Interviewer: The target is a bacterial DUF427 domain-containing protein.

Target sequence: MPRPQSDSSVEEIEMPNHAPGFATRPDYRVDLLSENRRVKVVFGGETIADSSAALRVEETGHGPVHYLPEKDVRLDLMRPTGHHTRCPYKGEASYWTIEVPAGGGSLRRSENAVWAYPTPYDEVSGLAGYYAFYTTRVDSITLT

Starting minibinder: MRRRRVVARVKPVRDIYGNLLIEAEFRDEDGDLPGQPEPPPRSILLEHVKIYEKEFNVEIEIVEE

Here is the predicted structure of the unmutated complex.
């Protein structure tokens, strides 16, 4: 039998989590678009991520960056690190190291090769649950 | 000078489309560290550094790799 919640009926007013960068540069854009192509990330002979549901993020002055949903990412091959940075438009980035088997029982690592914004600012809330990869720290990122 | 110093180690990179961008690695051992992982063009990096210095009350030294 399901049980009723014991919480009070008072609804919490959400606290805004606005990105401060837009106050300084109100014309700055961060657009989260659906990527229709398949995005595949490979490191050390392993498919680290493979998605047809990626976001293509288009940010002022940047080329597009692909963010892949958690369900399509091999989190079991990724280890969180203590590295964190804060972007005034997107929020706090967290980072992961990729570790894959390298044959003969050894591991191959790519340090801080993956990032995400687990608690993004309101303006880019759609980034939550998505992961992105440095092109220089993986073997390939391909769109098909 | 009394502001916390942050070092940004930078190098040129190319994205999957061939655009020339600057990958920046921000380093500081104390607290709230500015930066974003997405490599920007150099001009955008310089704009972001000014915003970061103000917002985080830090002085950023750019070091070419």
């Amino acid at each position: 039998m399901p049980r009723p919640q014991s919480d009070s009926s008072v609804e919490e007013i959400e606290m805004p989590n606005h990105a401060p960068g837009f106050a300084t540069r109100p014309d700055y854009r961060v657009d989260l678009l659906s990527e229709n192509r398949r995005v595949k990330v490979v490191f050390g002979g392993e498919t680290i991520a493979d998605s047809s549901a990626a976001l293509r993020v288009e940010e002022t002055g940047h080329g597009p960056v692909h963010y892949l949903p958690e369900k399509d990412v091999r989190l079991d091959l990724m280890r969180p690190t203590g590295h964190h940075t804060r972007c005034p438009y997107k929020g706090e980035a967290s980072y992961w190291t990729i570790e894959v088997p390298a044959g003969g029982g050894s591991l191959r690592r790519s340090e801080n090769a993956v990032w995400a914004y687990p608690t993004p600012y309101d303006e880019v809330s759609g980034l939550a649950g998505y992961y992105a990869f440095y092109t220089t720290r993986v073997d390939s990122i391909t769109l098909t | 000078m009394r502001r916390r110093r942050v070092v940004a180690r930078v190098k040129p990179v190319r994205d999957i489309y061939g655009n020339l961008l600057i990958e920046a690695e921000f380093r500081d051992e104390d607290g709230d560290l500015p930066g974003q992982p997405e490599p920007p063009p150099r001009s955008i990096l310089l704009e972001h550094v000014k915003i970061y210095e103000k917002e985080f009350n830090v002085e950023i030294e750019i070091v070419e790799e």

Designer: Every structure and binding outcome here is a prediction, with no measurement behind it.

Interviewer: The first step mutates two binder loop residues, Y17F and E38P. Y17 touches target P64, while E38 hydrogen-bonds to target Y67 and Y117 and salt-bridges to K90. Is predicted binding diminished?

Designer: Yes, greatly. F17 moves to target T135. P38 touches target H62, V65 and W115, but cannot make glutamate's polar bonds, a likely cost.

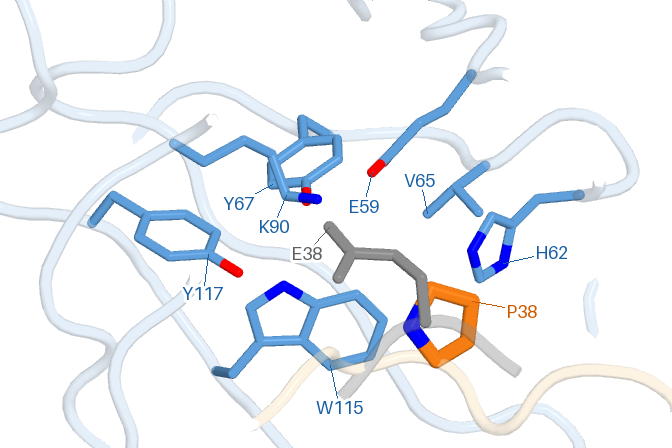
E38P near target Y67, K90 and Y117, with the old side chain gray, the new one orange and target residues blue. In every panel, a dashed line is a polar contact in that particular model; a bond that most other predictions lack is treated as absent in the text.

Interviewer: In the binder's helix, H48 rests against target Y28 and I51 against T24. Do H48Y and I51F improve the design?

Designer: It appears not; predicted binding worsens sharply. Y48 finds no lasting partner, and F51 meets target G21 and P88 instead. Larger rings may suit this helix face poorly.

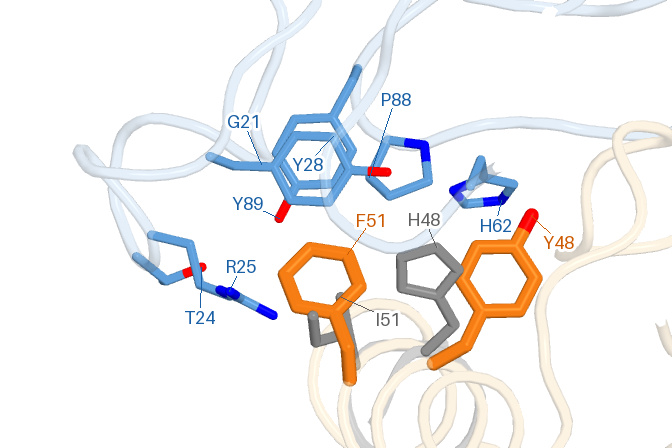
H48Y and I51F near target G21, T24, Y28 and P88.

Interviewer: Binder Q36 hydrogen-bonds to target E59 and H62. Would Q36L with I51L be preferred over the starting design?

Designer: No, the original is predicted to bind better. The binder shifts, with L36 only grazing target T85 and L51 meeting P88. Leucine cannot replace the amide's hydrogen bonds, which may help position the loop.

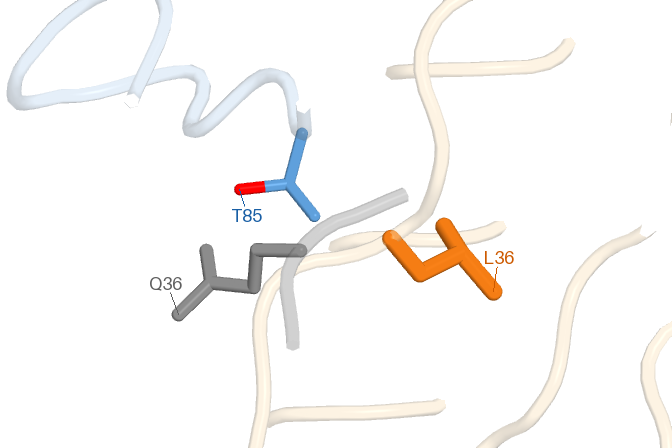
Q36L near target T85, with the old binder overlaid on the new pose.

Interviewer: Binder P37 nestles against target A93, Y95, W115 and Y134. What would you expect P37L to do to binding?

Designer: Probably weaken it severely. No reliable bound arrangement emerges. Proline's compact ring likely both fits this aromatic pocket and shapes the loop.

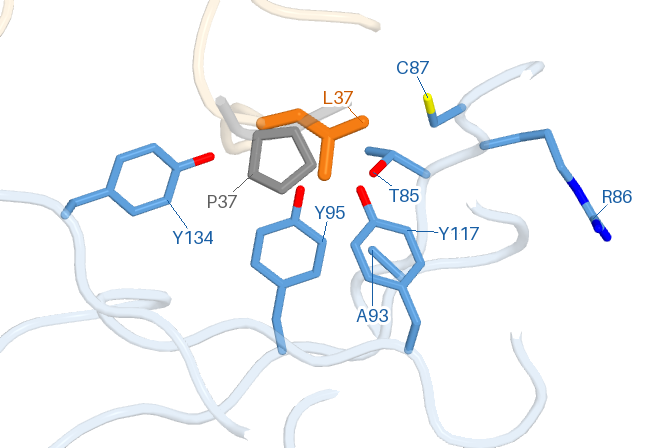
P37L near target A93, Y95 and Y134.

Interviewer: Binder P41 touches target G61, and F56 lies against target R86. Should I expect P41E with F56G to leave binding intact?

Designer: Expect a change, much for the worse. The binder's placement becomes uncertain. Glycine removes the ring beside that arginine and can destabilize a helix, but either mutation could be responsible.

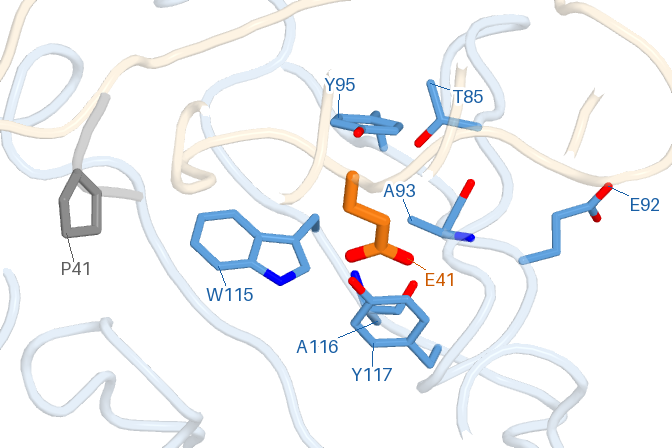
P41E overlaid on the earlier pose, with target Y95, W115 and Y117.

Interviewer: Y17H and F56Y swap the rings facing target P64 and R86. Is predicted binding diminished?

Designer: Yes, substantially. Y56 keeps its contact, while H17 hardly reaches P64. Histidine may be too small and polar there, though its effect isn't isolated.

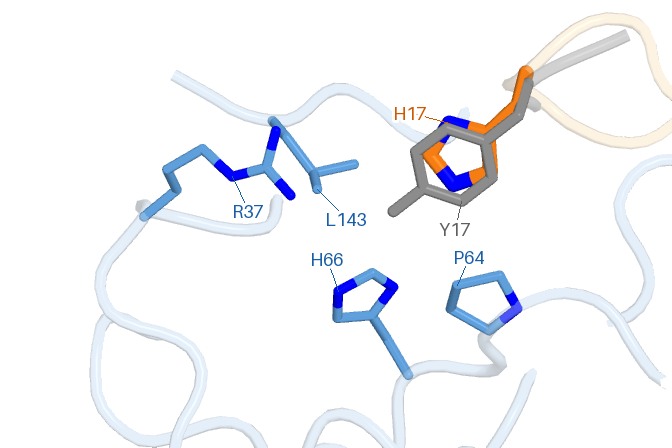
Y17H near target P64, H66 and L143.

Interviewer: Binder E23, on a strand, touches target Y134, hydrogen-bonds to T136 and salt-bridges to R137. Binder E55 touches target P20. Do E23D and E55R help?

Designer: Apparently not; predicted binding falls steeply, with no dependable pose. Aspartate may be too short to reach these partners, or the charge reversal at 55 may be costly.

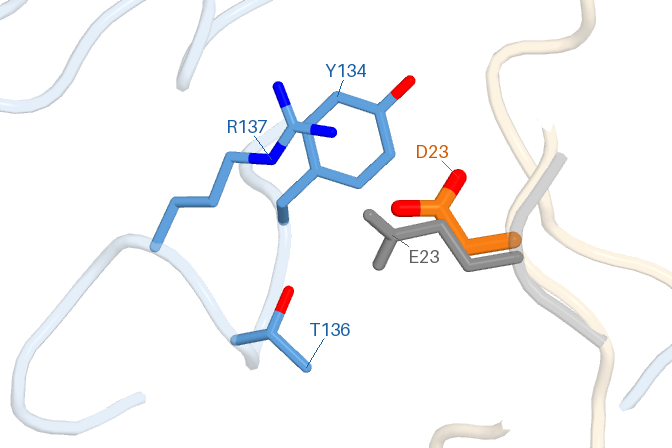
E23D overlaid on the earlier pose, with target Y134, T136 and R137.

Interviewer: Y17W and H48I replace the residues against target P64 and Y28. Would that variant be preferred?

Designer: No, the starting design is predicted to bind far better. The variant has no convincing placement. Tryptophan may be too bulky, or isoleucine a poor substitute for histidine's ring.

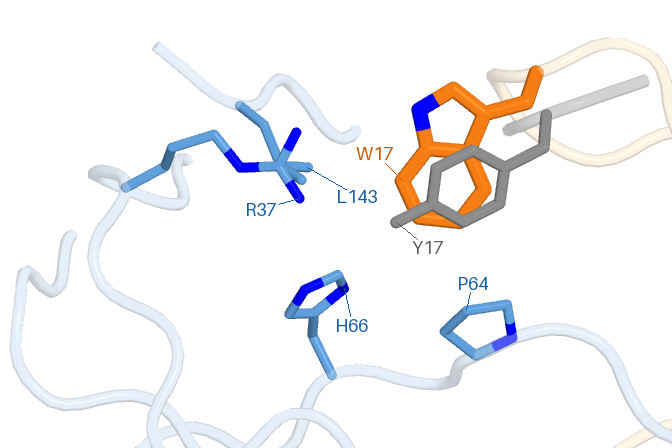
Y17W overlaid on the earlier pose, with target P64, H66 and L143.

Interviewer: What would you expect from P41T alone, at the proline touching target G61?

Designer: Probably stronger binding, so this becomes the working design. T41 forms a backbone-to-backbone hydrogen bond with G61, plausibly because replacing proline frees a backbone NH. Glutamate offers one too, but came paired with F56G. Binder Y17 also gains contact with target H66, while binder R14 loses its bond to target T135.

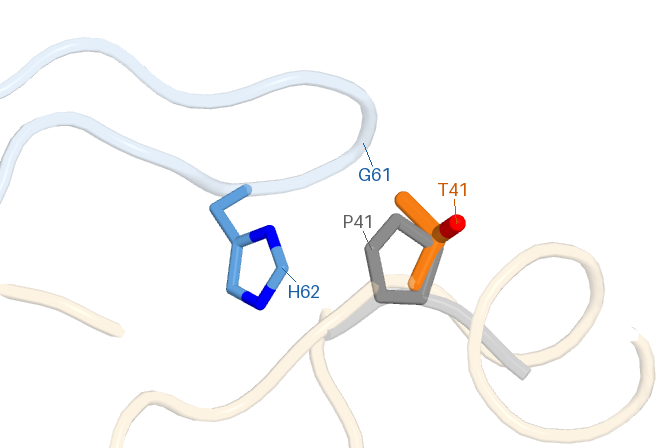
P41T beside target G61 and H62.

Interviewer: Binder E25 salt-bridges to target R137, and binder E47 to target R25. Should I expect E25R with E47Y to change binding?

Designer: Yes, it is predicted to become much worse, and the pose is unresolved. Both acids disappear and a positive charge arrives near R137, probably spoiling the charge pairing.

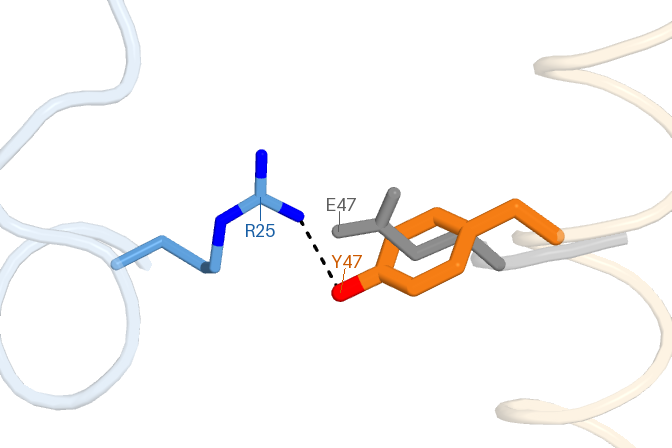
E47Y near target R25.

Interviewer: Binder I16 touches target L143, and P40 touches target H62. Do I16W and P40L diminish predicted binding?

Designer: No, it is about the same, and the working design stays. Both replacements keep those partners, suggesting room for other hydrophobic side chains, although some hydrogen bonds from binder G35 and Q36 disappear.

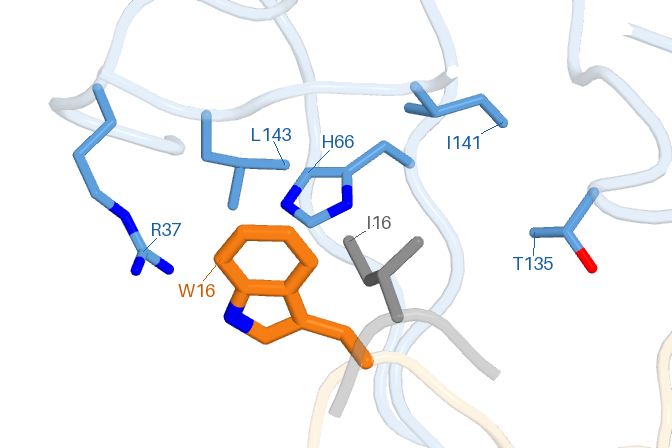
I16W near target I141 and L143.

Interviewer: Binder E23 still engages target Y134, T136 and R137, and I44 touches target G61. Is the design improved by E23Q and I44T?

Designer: The prediction says so, and both carry forward. Q23 keeps the Y134 contact and T136 hydrogen bond without the salt bridge, so reach may matter more than charge. T44 still touches G61. The contacts don't explain the gain.

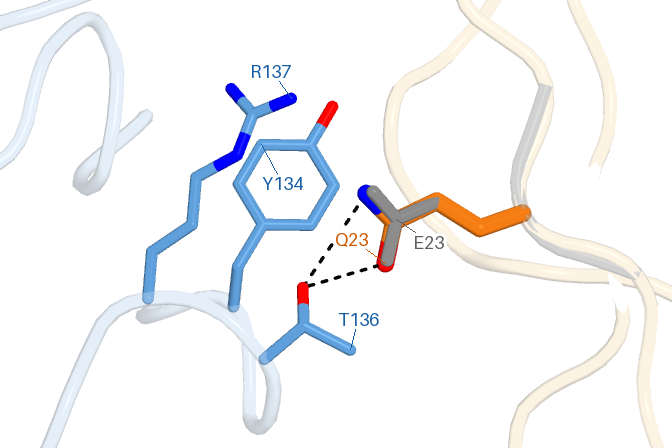
E23Q near target Y134, T136 and R137.

Interviewer: Binder Y17 now touches target P64, H66 and L143. Binder L33 touches target T85 and bonds backbone to backbone with R86. Would Y17F with L33T be preferred over the working design?

Designer: Yes, it is predicted to bind better, and both mutations are kept. These contacts all persist, leaving the gain unexplained. The hydroxyl at 17 seems dispensable, which points toward E38P in the first step, though the background differed.

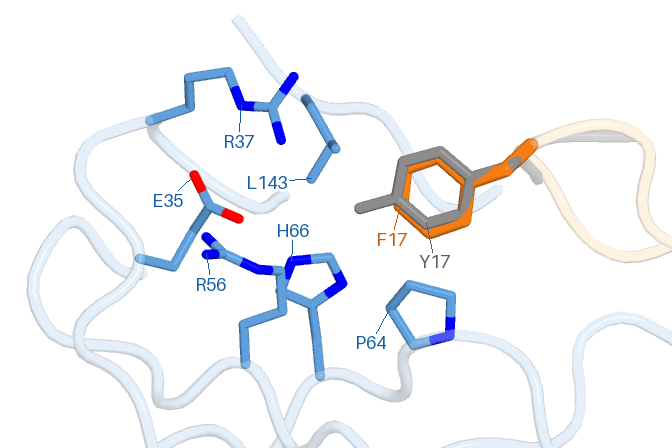
Y17F near target P64, H66 and L143.

Interviewer: Binder D32 salt-bridges to target R86. What would you expect D32Q to do?

Designer: Probably nothing to predicted binding, so D32 stays. Q32 still lies against R86, which suggests the charge is optional.

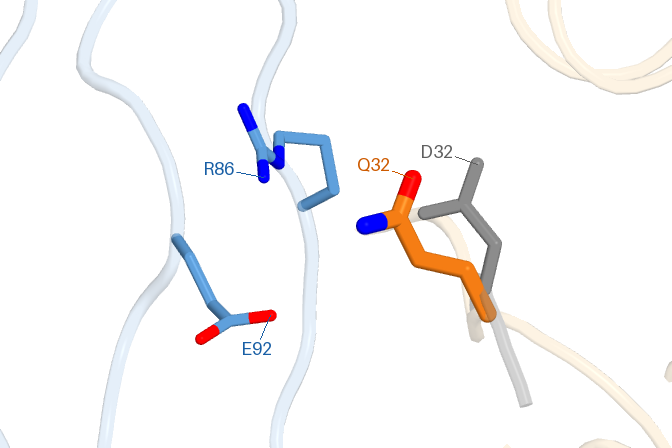
D32Q near target R86 and E92.

Interviewer: Binder E38 bonds to target Y67, Y117 and K90, but sits near the like-charged E59. Should I expect E38M to leave binding intact?

Designer: No, expect a large loss. M38 touches target E59, H62, V65 and W115 without those polar bonds. They apparently outweigh any repulsion, consistent with the E38P variant.

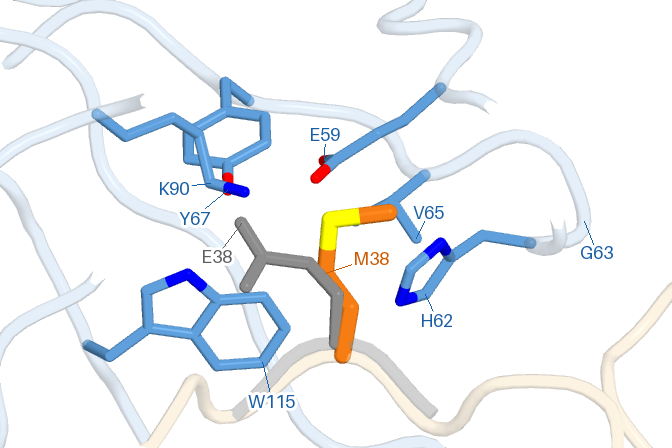
E38M near target E59, Y67, K90 and W115.

Interviewer: Binder F17 rests against target P64, H66 and L143, while P34 just brushes target T85 and R86. Do F17N and P34F diminish predicted binding?

Designer: Yes, heavily. N17 only skims P64, F34 gains little, and the salt bridges from binder E25 and D32 vanish. Losing the ring at 17 may hurt, as may losing proline's rigidity at 34.

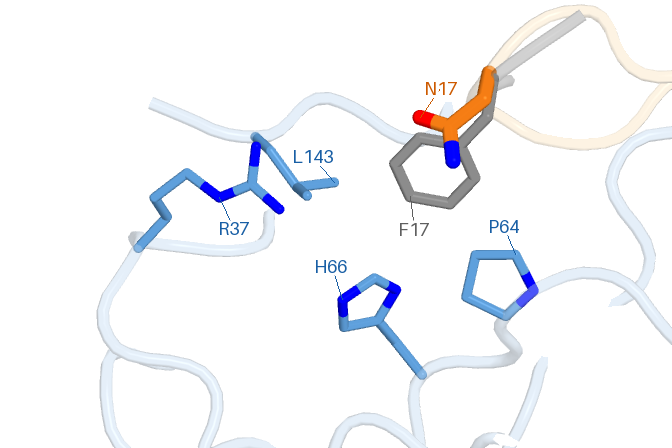
F17N near target P64, H66 and L143.

Interviewer: Which design comes out best?

Designer: The one carrying Y17F, E23Q, L33T, P41T and I44T. It is predicted to bind far better than the start, with a confidently modelled interface.

Final sequence: MRRRRVVARVKPVRDIFGNLLIQAEFRDEDGDTPGQPEPPTRSTLLEHVKIYEKEFNVEIEIVEE

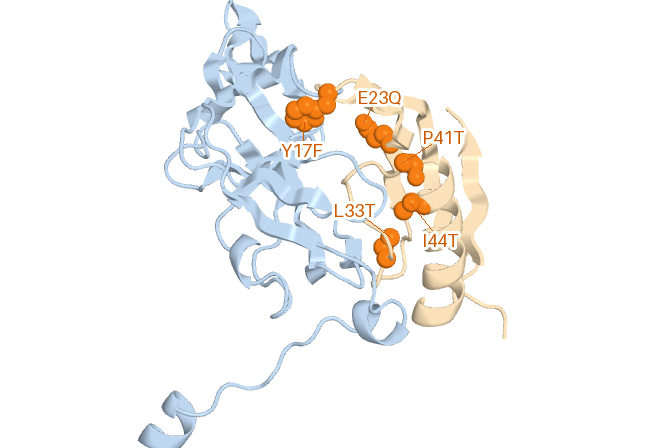
The final complex, with the target pale blue, the binder pale orange and mutated side chains as orange spheres.

Interviewer: What does this target want from a binder?

Designer: The predictions favor an interface built around the binder's long loop. The clearest evidence comes from single mutations: keep proline at 37 against target Y95, W115 and Y134, keep glutamate at 38 for target Y67, Y117 and K90, and use threonine at 41 beside target G61. Binder residues 33 and 35 add backbone bonds to target R86 and C87.

Paired mutations suggest, less firmly, glutamine at 36, phenylalanine or tyrosine at 17, glutamine or glutamate at 23, and an acid at 25 facing target R137. They also favor retaining H48, I51 and F56 on the helix. Binder positions 16, 32 and 40 appear more tolerant. Avoid trading the polar bonds at 36 and 38 for hydrophobic contact, or putting leucine in place of P37.